Our target was a DUF4192 domain-containing protein from Actinomycetes, and its sequence here may cover only one domain. The site was largely helical, with a strand and loops near the N terminus also contributing, and it mixed hydrophobic patches with charged side chains.

Here is the target sequence: MGVYENPSQVPHGLADEALTAALEGTDQALEPSSVLVGLALYDDDRVFVERWCCRVARDSADLWLVATASLCLGHLARRFGYLEPQSVVLVRQLAERPDLDGRVLSALDDVTFFLEEPPDPGGAEARQLVR

And here is the starting binder, a nanobody of 123 residues: QLQLVETGGGLVKPGGSLRLSCVVSGFTISRFYMAWVRQAPGKELEWVSTISDKRDEIYYEDSVRGRFTISTDNAKNTLYLQMSSLKPEDTAVYYCARIYFYGPGGRGYFDPWGQGTQVTVSS

In silico complex, binder last:
């Protein structure tokens, strides 16, 4: 095993170019899964990042990239405590696909844990609703 | 809210042993892949070991295989690294982390990770 570094956040214009090229199947200088991970870990504009994750997860023919976009939705759930309802539905739908791997299950676990199931200290007040 | 706290480091002579502990709060370790990584002074981060969410896949960096054992106690939400036959080159800050894999070639990244615990192996 070699050296690991978390990918860096890139400016939105570069992210737009790289992820558009990835969806169109054209060459690009930035590796699209690294772009998504850097945005999901460090970019403060949840709406911008969430929209790209959902577009990639729906539209990419690259199953590795779809799984990465799903992971990134889990990171947004953790960081912001919120996703749009359609994004939560999308992660659940992707977790049912047999052609996707365990990264989508990790995403579903993060979404479920950070949006829907706060720690349960007792029975009567478990499952506080988020509004 | 997420917190990973490493303990158990210290000064030990070559050939000695230490057990590192990582107490996790804010997520359940049995649902994720967990890892130990280390960083020696002036060096880049080096992956040490990974354990899968079901504990049925365990991996070690070649230089520690046979000397280090990764394990968990899910009831305590705690990750361990048992280190034996320690060598001066094992000197580093050891971090506990949640690990994800992405992209071609199985690249990994860590999120989150702890503050680290210092291990010093010296005569």
């Amino acid at each position: 095993m070699g050296v690991y570094e978390n990918p860096s956040q890139v400016p939105h214009g570069l992210a737009d170019e790289a992820l558009t090229a990835a969806l169109e199947g054209t060459d690009q200088a930035l590796e699209p899964s690294s772009v998504l991970v850097g945005l999901a870990l460090y970019d403060d504009d949840r709406v911008f990042v969430e929209r790209w994750c959902c577009r990639v997860a729906r539209d990419s023919a690259d199953l590795w990239l779809v799984a990465t976009a799903s992971l990134c939705l889990g990171h947004l759930a953790r960081r912001f405590g919120y996703l749009e309802p359609q994004s939560v539905v999308l992660v659940r739908q992707l977790a049912e696909r047999p052609d996707l791997d365990g990264r989508v299950l990790s995403a579903l676990d993060d979404v479920t844990f950070f949006l829907e199931e706060p720690p349960d200290p007792g029975g009567a007040e478990a499952r506080q609703l988020v509004r | 809210q997420l917190q990973l706290v490493e303990t158990g480091g210290g000064l030990v002579k070559p050939g000695g042993s230490l057990r590192l502990s990582c107490v996790v709060s804010g997520f359940t370790i049995s649902r994720f892949y967990m890892a130990w990584v280390r960083q020696a002074p002036g060096k880049e981060l080096e992956w040490v070991s990974t354990i899968s969410d079901k504990r049925d896949e365990i991996y070690y960096e070649d230089s520690v295989r046979g000397r280090f054992t990764i394990s968990t106690d899910n009831a305590k939400n705690t990750l361990y690294l048992q280190m034996s036959s320690l060598k001066p080159e094992d000197t580093a800050v050891y971090y506990c982390a949640r690990i994800y894999f992405y992209g071609p070639g199985g690249r990994g990244y860590f999120d989150p990770w702890g503050q680290g615990t210092q291990v010093t192996v010296s005569s």

Residues are numbered sequentially along each chain, not by an antibody scheme. Structures and outcomes alike came from a model's predictions for each variant, and nothing was measured.

At the start, the binder's CDR3 loop supplied most of the interface, with support from CDR1 and the framework. Each step altered the binder, always beginning from the best design so far.

## Step 1: Y102F and Y109L

Per the model, Y102F with Y109L probably impaired recognition of the target. In CDR3, Y102 had rested against target P7, S33, S34 and V37, while Y109 had touched target N6, V37 and L41 and hydrogen-bonded to H75. The variant could not be placed reliably, and neither substitution could be blamed alone. Both were dropped.

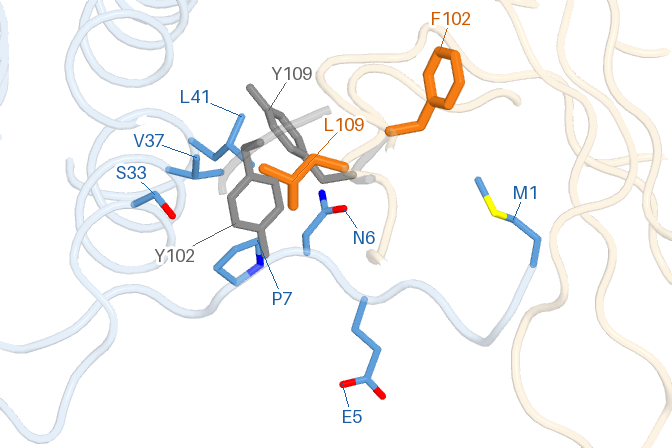
Y109L and Y102F are laid onto the earlier pose near target N6, P7, V37 and L41, with old side chains gray, new ones orange and target residues blue. Throughout, dashed lines are the polar contacts of just the one model drawn; the text goes by what most predictions agree on, which may be fewer bonds.

## Step 2: R107H

The thing to know about R107H is that it left the predicted interaction about the same. This CDR3 residue traded a salt bridge with target E31 for packing against target V3, which suggested that the bridge was replaceable. The starting design stayed.

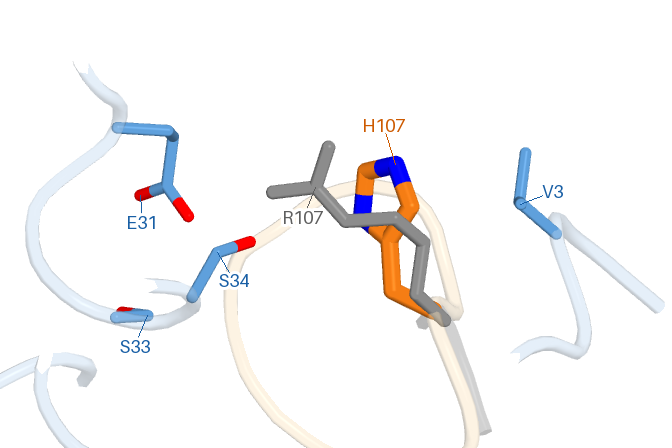
R107H is shown with target V3, E31, S33 and S34.

## Step 3: R31Q

The binder was next changed by R31Q, and predicted binding suffered. In CDR1, R31 had formed a salt bridge with target D109. Glutamine is polar but neutral, so the lost charge was a plausible cause, although the new pose was uncertain. The arginine stayed.

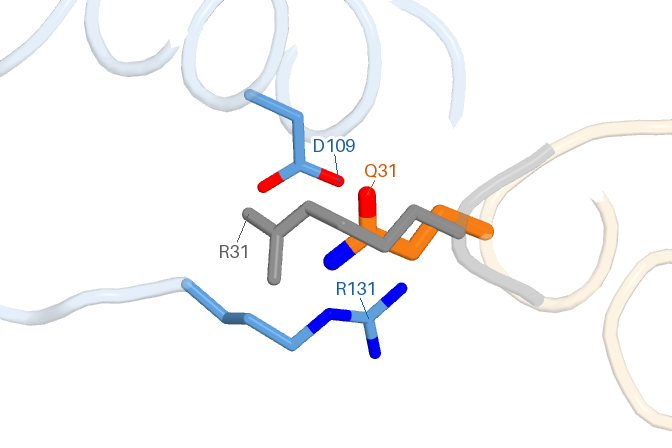
R31Q is shown with target D109 and R131.

## Step 4: R31V, F32L and Y102F

Together, R31V, F32L and Y102F made predicted binding weaker. They removed the charge facing target D109, the ring against target D110 and a hydroxyl in CDR3. With no dependable structure for the variant, these effects could not be separated, and all three substitutions were discarded.

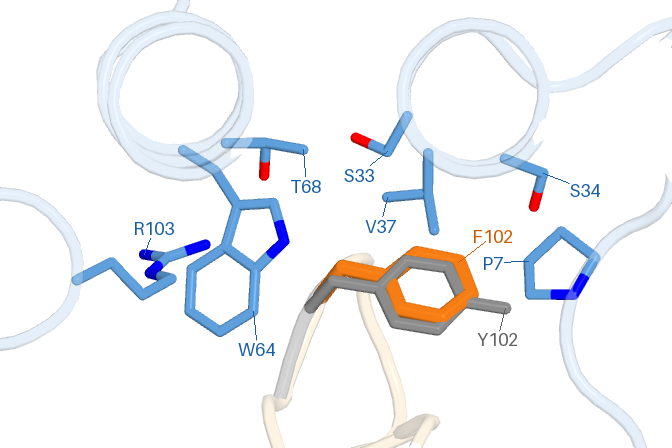
Y102F appears among target P7, S33, S34 and V37.

## Step 5: F101G

After F101G, the binder was expected to bind more loosely, so the phenylalanine stayed. This CDR3 residue had only grazed target L71 and R103, and those contacts hardly explained the result. Glycine may have made the loop too flexible, but there was no trustworthy pose to check.

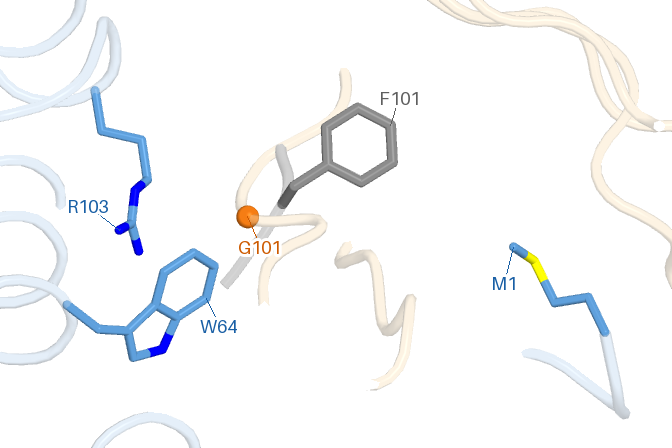
F101G is shown with target M1, W64 and R103.

## Step 6: Y102L, F110H and D111W

For this binder, Y102L, F110H and D111W hindered modelled binding and were dropped. Binder F110 had lain against target Y4, and binder D111 had paired with target R78. Losing that charge pair, adding a bulky tryptophan or replacing either aromatic side chain could have mattered, but the model settled on no clear arrangement.

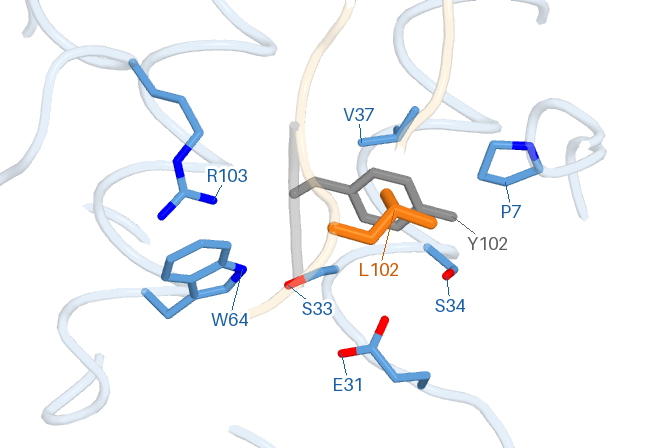
Y102L appears among target P7, S33, S34 and V37.

## Step 7: Y100K and Y102L

According to the model, Y100K with Y102L probably impaired recognition. In CDR3, Y100 had covered target L71 and H75 and hydrogen-bonded to target D110. Lysine could in principle pair with that aspartate, but no reliable pose emerged. Removing two aromatic rings may have cost too much packing, and neither substitution was kept.

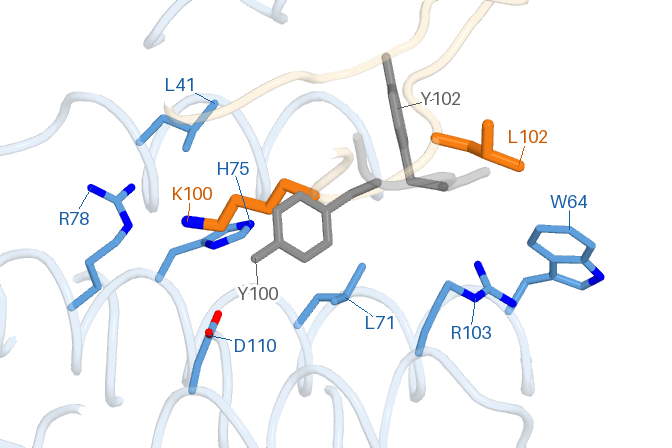
Y102L and Y100K are laid onto the earlier pose, with target W64, L71, H75 and D110.

## Step 8: F32I and D111N

The thing to know about F32I and D111N is that they strengthened the predicted interaction, giving a new best design so far. Binder F32 had leaned on target D110, whereas I32 only brushed target S106. Binder N111 replaced the salt bridge to target R78 with a hydrogen bond.

Elsewhere, binder R98 no longer sat close to the like charge of target R78, and the backbone of binder G103 gained a hydrogen bond to target S33. Binder R107 switched from target E31 to E5, and binder Y100 lost its bond to target D110. Reduced repulsion may have helped, but neither substitution could be credited alone.

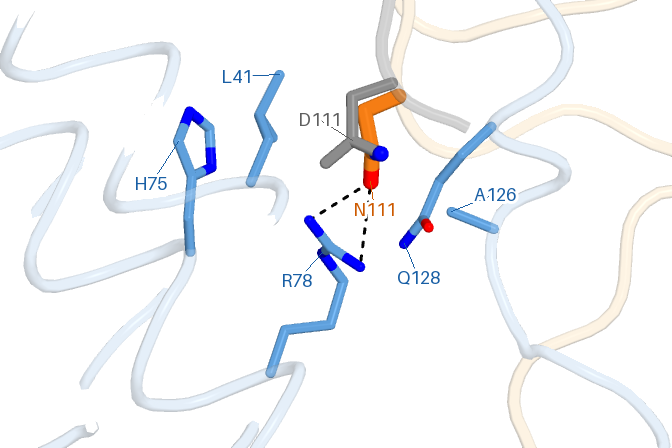
D111N is shown with target L41, H75 and R78.

## Step 9: Y100F

The binder was then changed by Y100F, and predicted binding improved. The ring still lay against target L71 and H75, while binder F27 gained contact with target F114. The hydroxyl had already lost its partner, target D110, so removing it may have spared the cost of burying a polar group. F100 was carried forward.

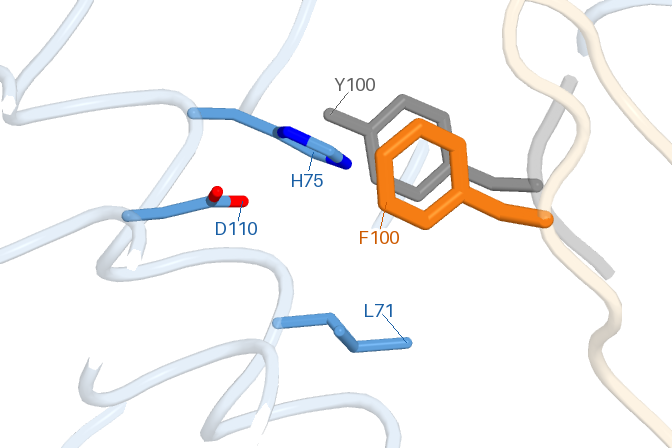
Y100F is shown with target L71, H75 and D110.

## Step 10: R98Y

R98Y made computed binding weaker and was dropped. At the base of CDR3, R98 had formed a salt bridge with target D110 and a hydrogen bond with target S106. The variant's placement was uncertain, but tyrosine lacks the positive charge that probably suited this spot.

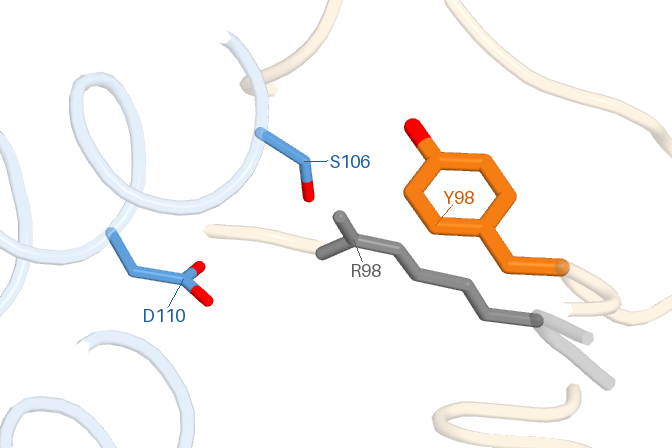
R98Y is shown with target S106 and D110.

## Step 11: F101Y

After F101Y, the binder was predicted to bind much as before. Either ring rested on target Y4, although binder L2 lost contact with target F114. The extra hydroxyl seemed tolerated without offering an advantage, so F101 stayed.

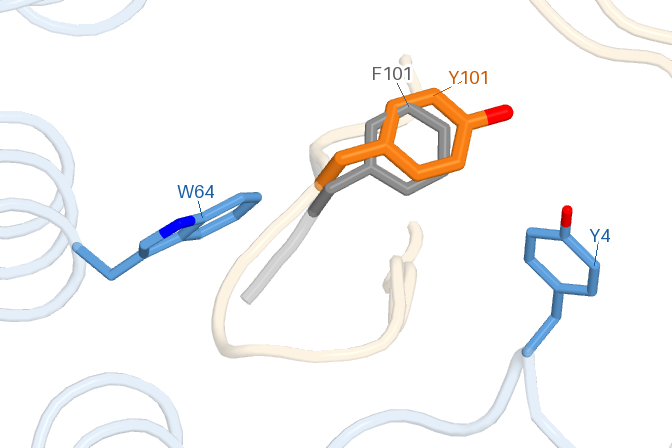
F101Y appears with target Y4 and W64.

## Step 12: F100Y, Y102L and Y109H

For this binder, F100Y, Y102L and Y109H greatly hindered predicted binding. The three original rings had together covered a surface including target V37, L41, L71 and H75. Smaller or more polar replacements may have fitted it poorly, though the model could not position the variant with confidence. None was kept.

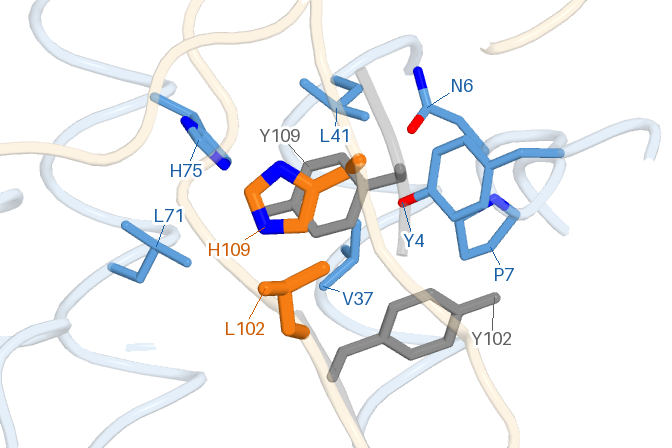
Y109H and Y102L are shown with target N6, P7, V37, L41 and H75.

## Step 13: F100R

Per the model, F100R probably impaired recognition severely. Phenylalanine had offered a flat, nonpolar face to target L71 and H75. Arginine gave no convincing pose despite the nearby target D110, suggesting that hydrophobic packing mattered more here than a possible charge pair. F100 stayed.

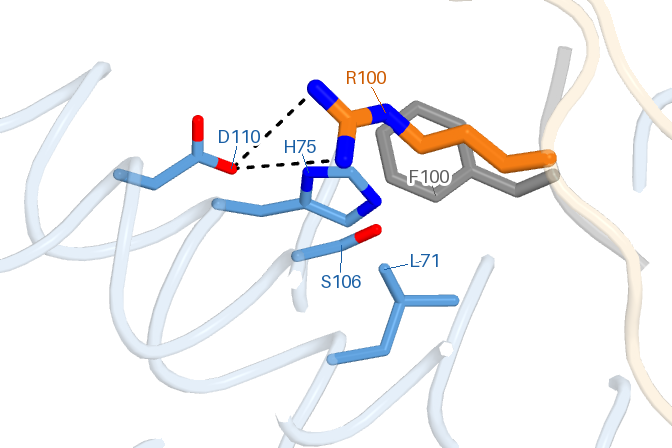
F100R is shown with target L71, H75, S106 and D110.

## Step 14: T28P

What matters about T28P is that it strengthened the predicted interaction. In CDR1, threonine had made no consistent target contact, whereas proline settled against target F113. Proline rings pack well on aromatic faces, and the restricted backbone may also have steadied the loop. This became the best design so far.

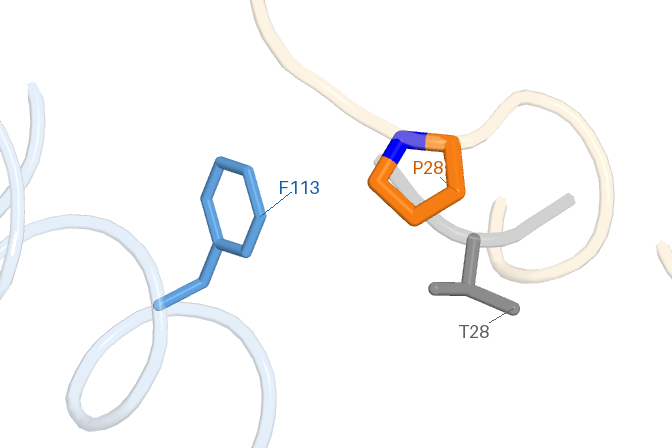
T28P appears with target F113.

## Step 15: F100Y

The binder was changed by F100Y alone, and what followed was a loss in predicted binding. Tyrosine kept the packing on target L71 and H75 and even regained the hydrogen bond to target D110. Such a bond must repay the cost of stripping water from both partners, and perhaps this one did not. F100 was retained.

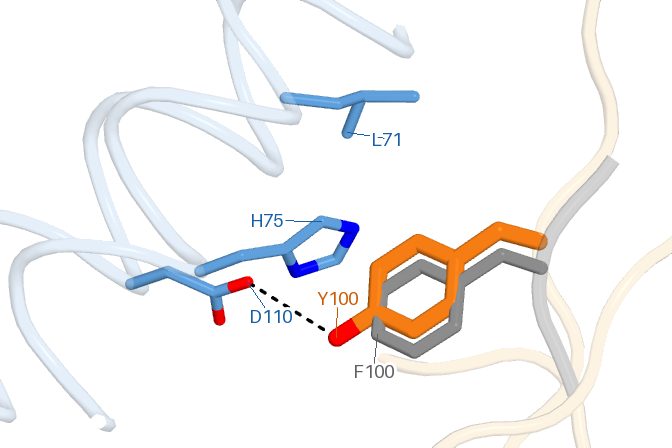
F100Y is shown with target L71, H75 and D110.

## Step 16: I29L, I32M and I99L

I29L, I32M and I99L made predicted binding much stronger, and all were carried forward. Neither CDR1 position touched the target consistently before or after, and CDR3 residue 99 stayed against target Y4.

The gains appeared elsewhere. The backbones of binder F101 and Y102 formed hydrogen bonds to target R103, and binder R107 formed one to target S34, while binder Y102 left target P7. The substitutions may have reshaped the loops from within, though their separate contributions remained unknown.

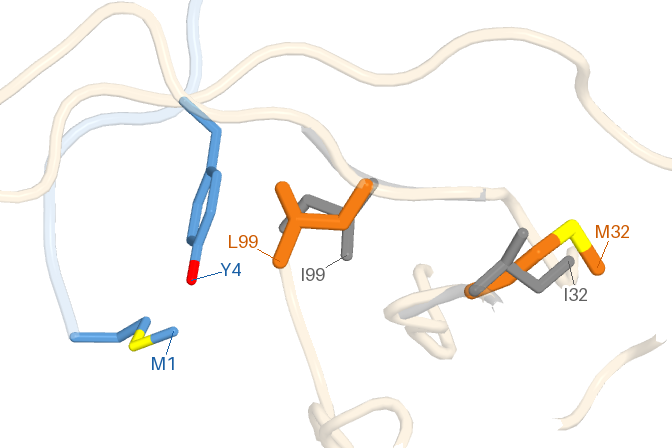
I99L and I32M are shown with target M1 and Y4.

## Step 17: P28L and F101Y

After P28L and F101Y, the binder was expected to bind far more loosely, and both were dropped. Binder L28 lost proline's contact with target F113, and binder Y101 only skimmed target L71 and R103, without the earlier backbone bond. Step 11 pointed suspicion toward P28L, but residue 101 had changed contacts since then, so either could have contributed.

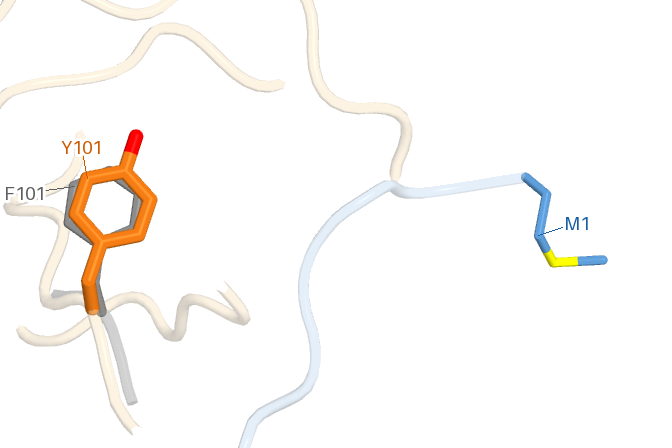
F101Y appears with target M1.

## Step 18: F100Y and N111D

For this binder, F100Y with N111D sharply hindered modelled binding, and neither was kept. These reversions restored a hydrogen bond to target D110 and a salt bridge to target R78, but binder Y102 lost its backbone bonds to target T68 and R103. Attractive local contacts may have come at the expense of the whole loop's fit.

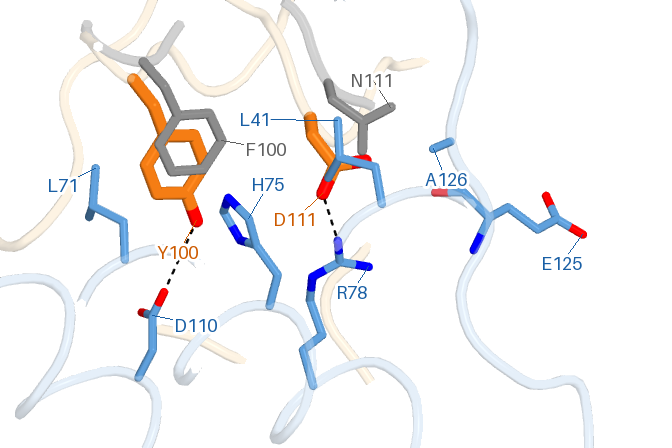
F100Y and N111D are shown with target L41, L71, H75, R78 and D110.

## The design and its lessons

The overall best design came from step 16 and was predicted to bind far better than the start. It carried T28P, I29L, F32M, I99L, Y100F and D111N.

Here is its sequence: QLQLVETGGGLVKPGGSLRLSCVVSGFPLSRMYMAWVRQAPGKELEWVSTISDKRDEIYYEDSVRGRFTISTDNAKNTLYLQMSSLKPEDTAVYYCARLFFYGPGGRGYFNPWGQGTQVTVSS

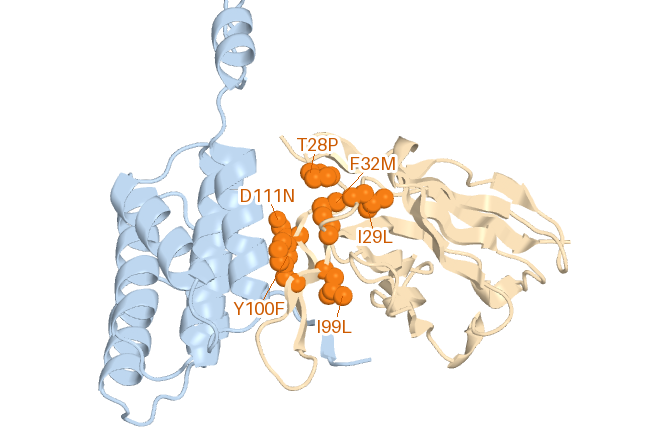
The whole final complex shows the target in pale blue and the binder in pale orange, with side chains that differ from the start as orange spheres.

So what did this target want from a binder? The predictions favored an aromatic CDR3, with F100 on target L71 and H75, Y102 on target S33, S34 and V37, Y109 on target V37, L41 and H75, and F110 on target Y4. The evidence was clearest for F100, since the others were changed only in combinations. Around those rings, the loop's backbone hydrogen-bonded to target V3, E5, N6, T68 and R103.

The predictions also favored arginines at binder positions 31 and 98, facing target D109 and D110, and proline at 28 against target F113. Hydrophobic L29, M32 and L99 were favored as a group, and neutral N111, facing target R78, was favored only in comparisons involving a second substitution.

What they argued against in the binder was a hydroxyl or positive charge at 100, glycine at 101, loss of either of those arginines, and replacing several CDR3 rings at once. An extra hydrogen bond or salt bridge did not by itself promise better predicted binding.